# Designing a minibinder for methyltransferase type 12

Target, methyltransferase type 12 from Actinomycetota: MTTDDGPIAKQTTYYENSRPEIVAALPRPLGAVLDVGCGAGNVGASVRDAGATRVVGVEYVPEQAERARSLLDRVITGPVEAAFGELADERFDTILCLDVLEHLVDPEAVLRNLRELAAPGAHIQISVPNARHVSLAWDLLVRGTFGYTEHGHRDNTHLRWFTRSDIVAAAERAGWKVQRVSHPPLTRTRQLDRLTRGRSTEFTVGQWYVLAQRSVG

Starting minibinder: MFPLDLGAGLSEEEREALAERNLEAQLQSPQLRERVRQYIRIARLTEDEMQDLVTVMFVPAFPSKFETPEIQELLRQYKQFIRDVFNE

Co-folded model of the target and the binder:
Amino acid sequence: MTTDDGPIAKQTTYYENSRPEIVAALPRPLGAVLDVGCGAGNVGASVRDAGATRVVGVEYVPEQAERARSLLDRVITGPVEAAFGELADERFDTILCLDVLEHLVDPEAVLRNLRELAAPGAHIQISVPNARHVSLAWDLLVRGTFGYTEHGHRDNTHLRWFTRSDIVAAAERAGWKVQRVSHPPLTRTRQLDRLTRGRSTEFTVGQWYVLAQRSVG
Amino acid sequence: MFPLDLGAGLSEEEREALAERNLEAQLQSPQLRERVRQYIRIARLTEDEMQDLVTVMFVPAFPSKFETPEIQELLRQYKQFIRDVFNE
Repeated sequence: MTTDDGPIAKQTTYYENSRPEIVAALPRPLGAVLDVGCGAGNVGASVRDAGATRVVGVEYVPEQAERARSLLDRVITGPVEAAFGELADERFDTILCLDVLEHLVDPEAVLRNLRELAAPGAHIQISVPNARHVSLAWDLLVRGTFGYTEHGHRDNTHLRWFTRSDIVAAAERAGWKVQRVSHPPLTRTRQLDRLTRGRSTEFTVGQWYVLAQRSVG
Repeated sequence: MFPLDLGAGLSEEEREALAERNLEAQLQSPQLRERVRQYIRIARLTEDEMQDLVTVMFVPAFPSKFETPEIQELLRQYKQFIRDVFNE
């Protein structure tokens, strides 16, 4: 068993490296796209294939950023906070912020700065892990490991935990009007829905997807 | 369904027995109450939401035994434990 097999790591499987459900659901036209935390560039390449006119990436890990340069139009290596000055003369019609905010000291400040890089009518697509996911309860109640992982060593570099309402509120405070909250496909049974009065989704969702539009003002 | 696997190579019956033992043991752990409080704060759970979460966890943990008196009593004990955490 390995320590990098946690619930979040499992969501980076082969089918999730390009995030096709996210790309398919983005409002068109994609236009110029900013991919915050672009990794090796796989999602950015997918949005390019879907019709983006330009894809710019920001990636903290130098080895990943170098791989992304072969796929994207421009890649800035470093923390997103340091990239805002380098992007000041660009405007983006679509911004991707996938699995980024939970790693930041001040995610709301980053969302505010991303709004300043947004063209009129631009959309942001956010993805964060769900703090209420049943695997955390399993670790706590069956394995007895939750507290040490949360408060000991950094286990996956998370600095922030987001419920659905937390991420919606943060986006709206940062000047984004939330239009849709969704999640990856779920597997559920009728028994779970019956026993929880239809409230099981909140605990079986691994990631919250938030689509928002730059607000007026 | 969920990543609720306690061990590769175990039969369903063996996994259910192991889950039952672990849940019984955790209920006796002096550390469980504070760990549950920490999680409730982090995930912003109300009592009703935590009760639903426990149900969501129990059902796939016991695909064959969920409706047995033994598992229903264990579920009741966990639900009572959650109520007690919220009423302190």

Every structure and binding outcome here is computed, not measured.

## Round 1

Problem: Do Q26F, Y39R and I42K leave the binder's predicted affinity intact?

Solution: No, it drops sharply, and the starting design remains the reference. There, Gln26 touches target Leu141, Ile42 meets Trp161, and Tyr39 lies against Leu136, Leu140 and Phe146 while hydrogen-bonding to Ala131's backbone. The mutant has no reliable pose, perhaps because charges now face hydrophobic surfaces.

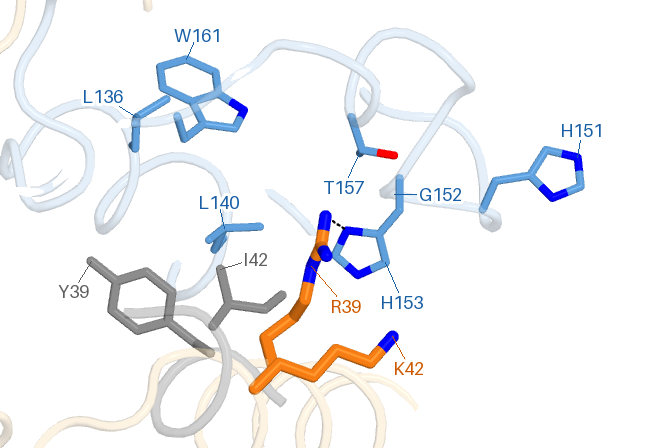
Y39R and I42K near target Leu136, Leu140 and Trp161, with old side chains gray, new ones orange and target residues blue. Here and below, any dashes link polar atoms that lie close in one sampled model; only those that persist from model to model count as bonds in the text.

## Round 2

Problem: Do D52Y and V56W, both in helix 3, leave predicted binding unchanged?

Solution: No, it falls steeply. Tyr52 touches target Arg199 but cannot keep aspartate's salt bridge. Trp56 loses valine's contacts with target Val134, Ser200 and Phe203, suggesting it is too bulky.

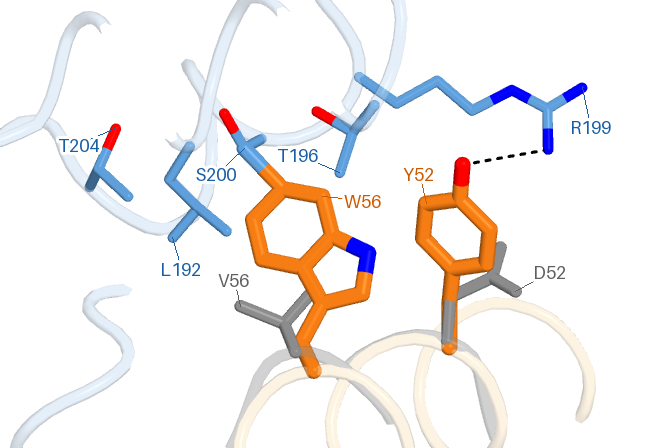
V56W and D52Y near target Leu192 and Arg199, with the old binder overlaid on the new pose.

## Round 3

Problem: Any predicted binding penalty from L45F, D52A and L53H?

Solution: Yes, a penalty. Phe45 adds contact with target Phe203, and His53 hydrogen-bonds to Arg132's backbone. But Ala52 forfeits the Arg199 salt bridge, and polar histidine may suit the Val134, Ala137 and Phe203 patch less well than leucine.

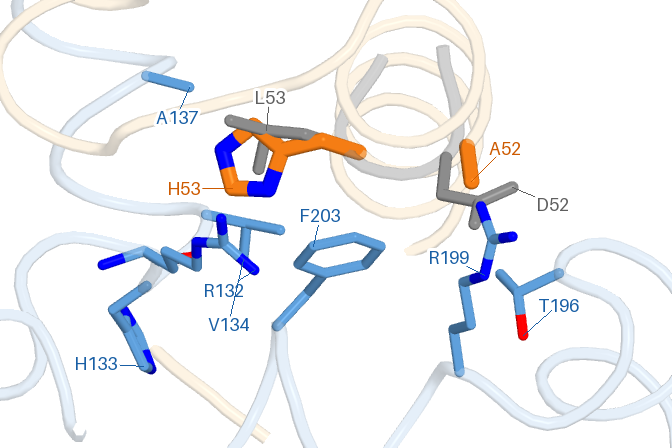
L53H and D52A near target Arg132, Arg199 and Phe203.

## Round 4

Problem: Does predicted affinity survive A43L, F66M and E67M intact?

Solution: No, it drops. Leu43 keeps its backbone bond to target Arg132 and reaches Ala131 and Trp161. However, the loop loses Phe66's contact with target Leu195 and Glu67's glancing one with Gln191, while helix 1 loses contacts with Leu141 and Val142.

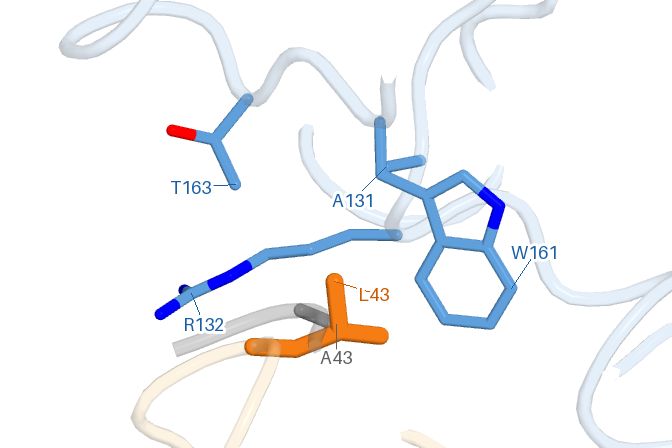
A43L beside target Ala131, Arg132 and Trp161.

## Round 5

Problem: Is predicted binding unchanged by L6K, E49Y and E67L?

Solution: No, it plunges, with no dependable pose. Lysine replaces a leucine resting on target Trp138 and Val142, and tyrosine removes Glu49's salt bridge to Arg132. Either could matter; Glu67 only grazed the target.

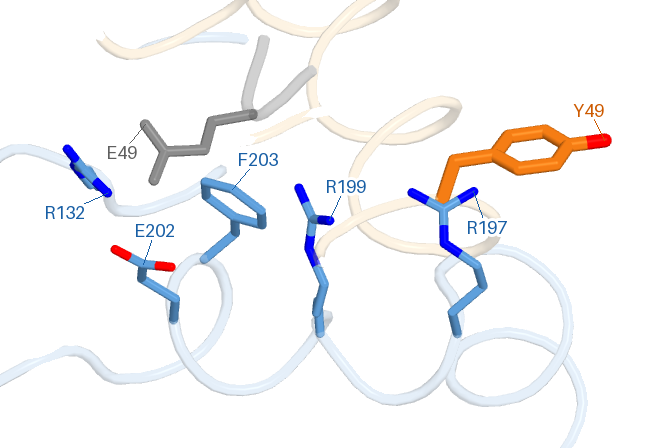
E49Y near target Arg132 and Glu202, with the variant overlaid on the earlier pose.

## Round 6

Problem: Any predicted penalty from R35A, Q38K and M57W?

Solution: Yes, a large one. Ala35 trades arginine's contact with target Leu140 and backbone bond to Gly144 for contact with Thr145, while Lys38 reaches Phe146. Trp57 retains methionine's partners, but binder Leu23 and Ala61 lose contacts with Val142 and Trp138, possibly through crowding.

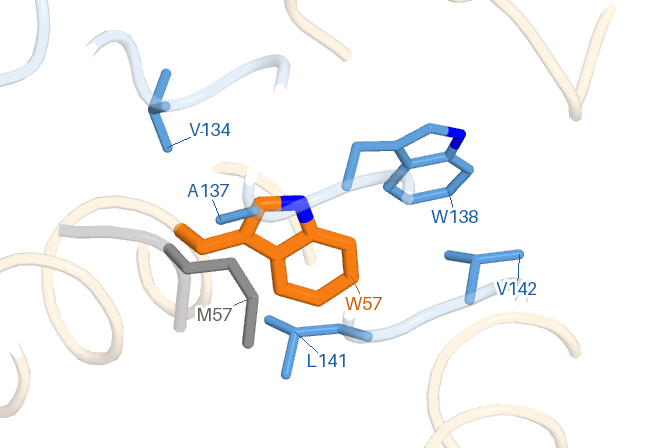
M57W among target Val134, Trp138 and Leu141.

## Round 7

Problem: Do L4F and Q26H leave predicted affinity intact?

Solution: No, it actually increases, and this design becomes the reference. Phe4's broader ring extends leucine's contact with target Trp138 to Val134 and Ser135. Where glutamine merely touched Leu141, His26 hydrogen-bonds to the backbones of Leu141 and Val142, plausibly satisfying exposed carbonyls near that helix's end. Either mutation could supply the gain.

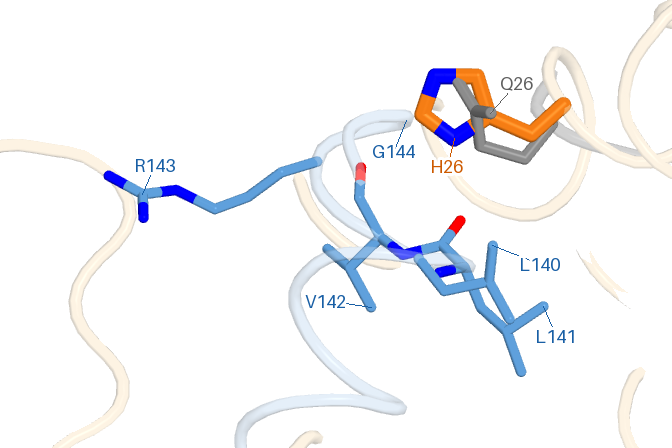
Q26H beside target Leu141, Val142 and Gly144.

## Round 8

Problem: Do L23K and E49I leave predicted binding unchanged?

Solution: No, it goes far down, and the pose becomes uncertain. Lysine probably suits target Leu141 and Val142 less well than Leu23 does, and isoleucine cannot replace Glu49's salt bridge to Arg132.

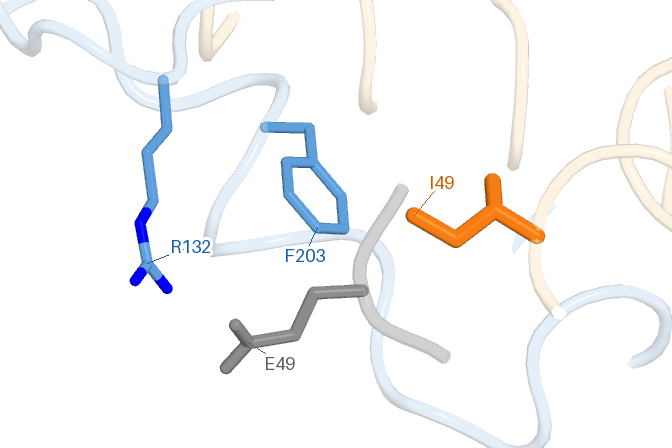
E49I near target Arg132 and Phe203, with the variant overlaid on the earlier pose.

## Round 9

Problem: Any predicted binding cost to F4N, L45K and A61L?

Solution: Yes, a heavy one, with no trustworthy pose. Asn4 removes the ring lying on target Val134 and Trp138. Lys45 may repel Arg132, which leucine rested against, and Leu61 may crowd Trp138, which alanine already touched.

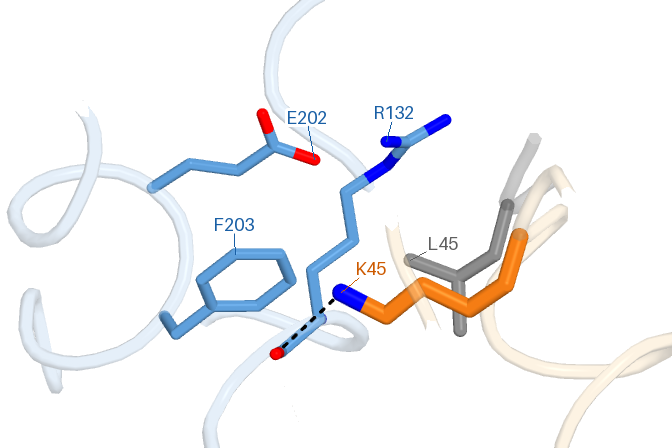
L45K near target Arg132, Glu202 and Phe203.

## Round 10

Problem: Is predicted affinity intact after L23I and Y39R?

Solution: No, it collapses, and no pose is convincing. Isoleucine preserves the hydrophobic character facing target Leu141 and Val142. Suspicion therefore falls on Arg39, which, as in round 1, puts charge in tyrosine's largely nonpolar site.

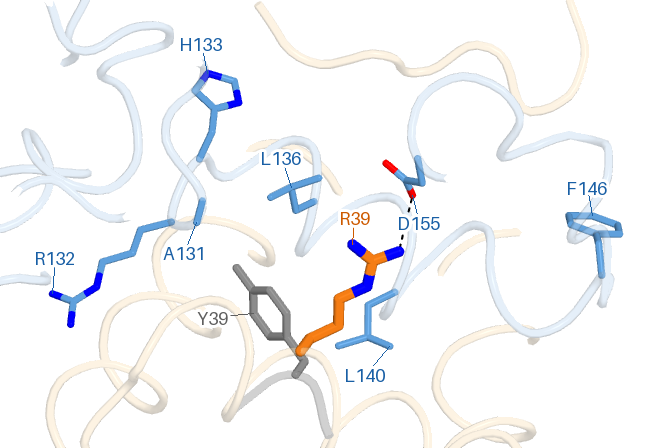
Y39R near target Ala131, Leu136 and Phe146.

## Round 11

Problem: Does predicted binding stay unchanged with Y39V and D52S?

Solution: No, it goes down. Val39 still touches target Leu136 and Leu140 but loses Phe146 and the Ala131 hydrogen bond. Ser52 keeps Thr196 and Phe203 but lacks the charge to pair with Arg199. Preserving only the packing seems insufficient.

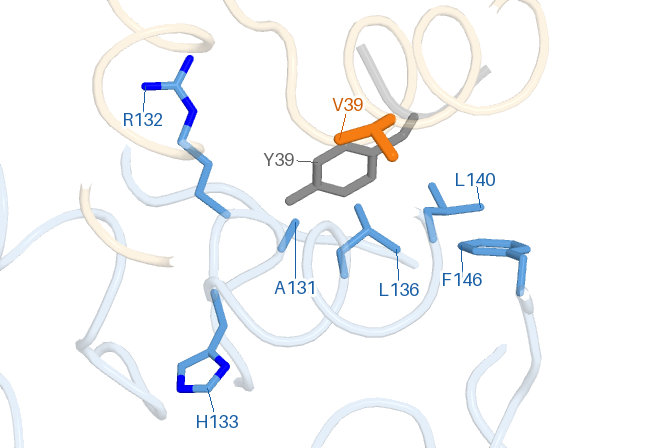
Y39V near target Leu136, Leu140 and Phe146.

## Round 12

Problem: Any predicted penalty from Y39V, A43M and R44A?

Solution: Yes, a penalty, and the binder shifts. Val39 again lacks tyrosine's hydrogen bond, while Met43 reaches target Leu136 and Ala137. Positions 43 and 44 keep their backbone bonds to Arg132, but Ala44 loses arginine's salt bridge to Asp166.

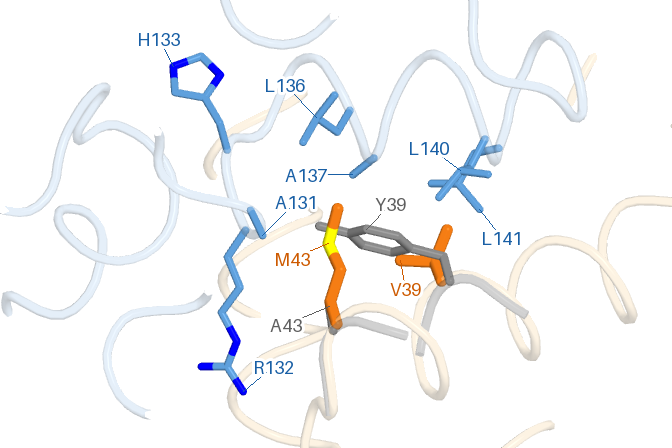
Y39V and A43M near target Arg132 and Leu136, with the old binder overlaid on the new pose.

## Round 13

Problem: Do F4W, L6F and L53M leave predicted affinity intact?

Solution: No, it drops greatly. Trp4 leaves target Val134, Ser135 and Trp138 for Pro7 and Ile8, perhaps because it no longer fits. Phe6 and Met53 keep their predecessors' partners, with Met53 adding Arg132.

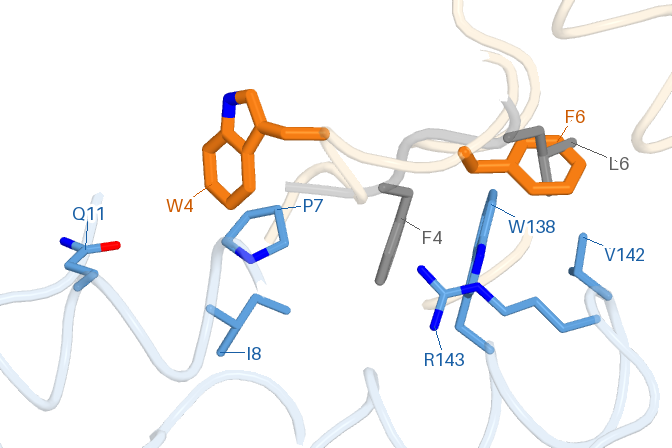
F4W and L6F near target Pro7, Ile8 and Trp138, with the old binder overlaid on the new pose.

## Round 14

Problem: Do L45V and D52E leave predicted binding unchanged?

Solution: No, it falls sharply. Val45 still touches target Arg132, but Glu52 only brushes Arg199 and Phe203, and the salt bridge disappears. The charge is the same, so side-chain length appears to matter too.

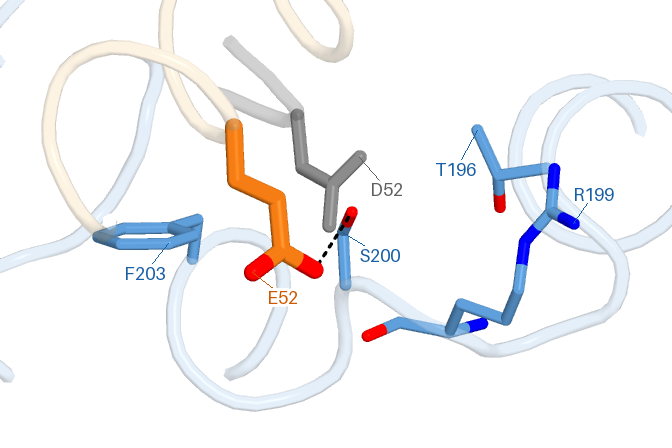
D52E near target Arg199 and Phe203.

## Round 15

Problem: Any predicted binding penalty from L6I and R35Y?

Solution: None to speak of, and no bonus either, so the reference stays. Ile6 keeps target Trp138 and swaps Val142 for Val134. Tyr35 gives up Leu140 and the Gly144 bond for His153. The binder shifts, and new helix 1 contacts may offset the losses.

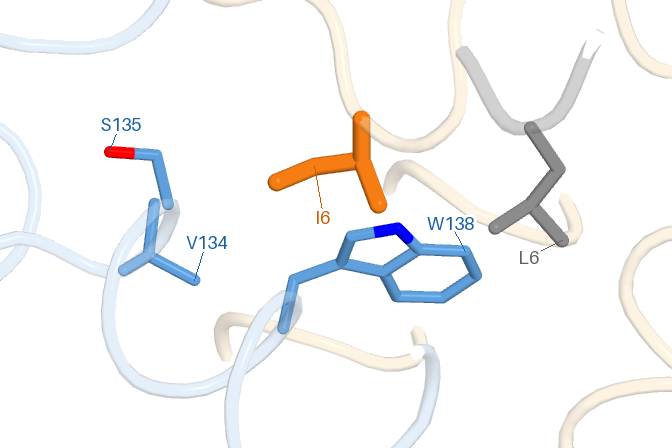
L6I near target Val134 and Trp138, with the old binder overlaid on the new pose.

## Round 16

Problem: Do R15K, R35A and P60L leave predicted affinity intact?

Solution: No, it actually rises, making this the new reference. Lys15 settles on target Trp138, and Leu60 on hydrophobic Val134 and Leu192; neither predecessor made steady contact. Replacing proline may also stabilize helix 3. The pose shifts, bringing binder Leu18 and Ala19 onto Val142. Ala35 only skims Leu140, so arginine's Gly144 bond seems dispensable here, though no mutation can be credited alone.

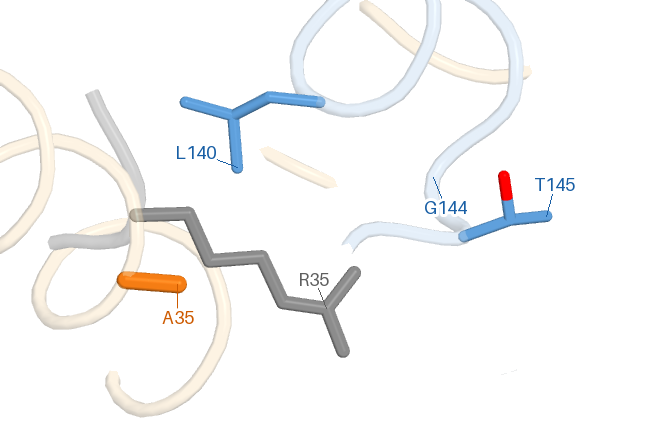
R35A near target Leu140, Gly144 and Thr145.

## Round 17

Problem: Is predicted binding unchanged after K15E and L53Y?

Solution: No, it drops steeply. Glu15 leaves target Trp138 for a salt bridge with Arg143, and binder Leu18 and Ala19 lose Val142. Tyr53 hydrogen-bonds to His133's backbone but loses Ala137. The new polar contacts apparently fail to repay the lost packing.

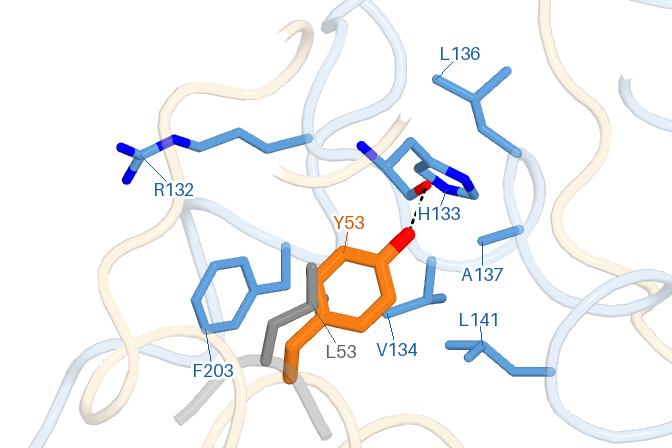
L53Y near target His133, Ala137 and Phe203.

## What this target wants

The best design carries L4F and Q26H from round 7 and R15K, R35A and P60L from round 16. It is predicted to bind far better than the start.

Final minibinder: MFPFDLGAGLSEEEKEALAERNLEAHLQSPQLREAVRQYIRIARLTEDEMQDLVTVMFVLAFPSKFETPEIQELLRQYKQFIRDVFNE

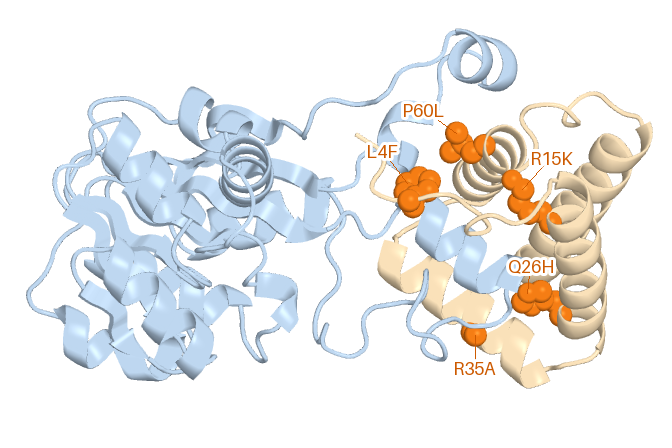
The final complex, with the target pale blue, the binder pale orange and side chains differing from the start as orange spheres.

The predictions favor moderately sized hydrophobic side chains on helix 3. Binder Leu53, Val56, Met57 and Leu60 surround target Val134 and between them reach Trp138, Leu141, Leu192 and Phe203. Binder Leu6, Lys15 and Ala61 also cover Trp138, while Phe4 now rests on His133.

They also favor well-placed polar anchors: binder Tyr39 and His26 bonding to the target's backbone, and Arg44, Glu49 and Asp52 pairing with target Asp166, Arg132 and Arg199, respectively. Position 35 can be small.

They argue against charge on hydrophobic patches, aromatic rings at binder positions 53, 56 and 57, and replacing Tyr39, Glu49 or Asp52, even with glutamate at 52. Because every round combines mutations, these preferences remain inferences.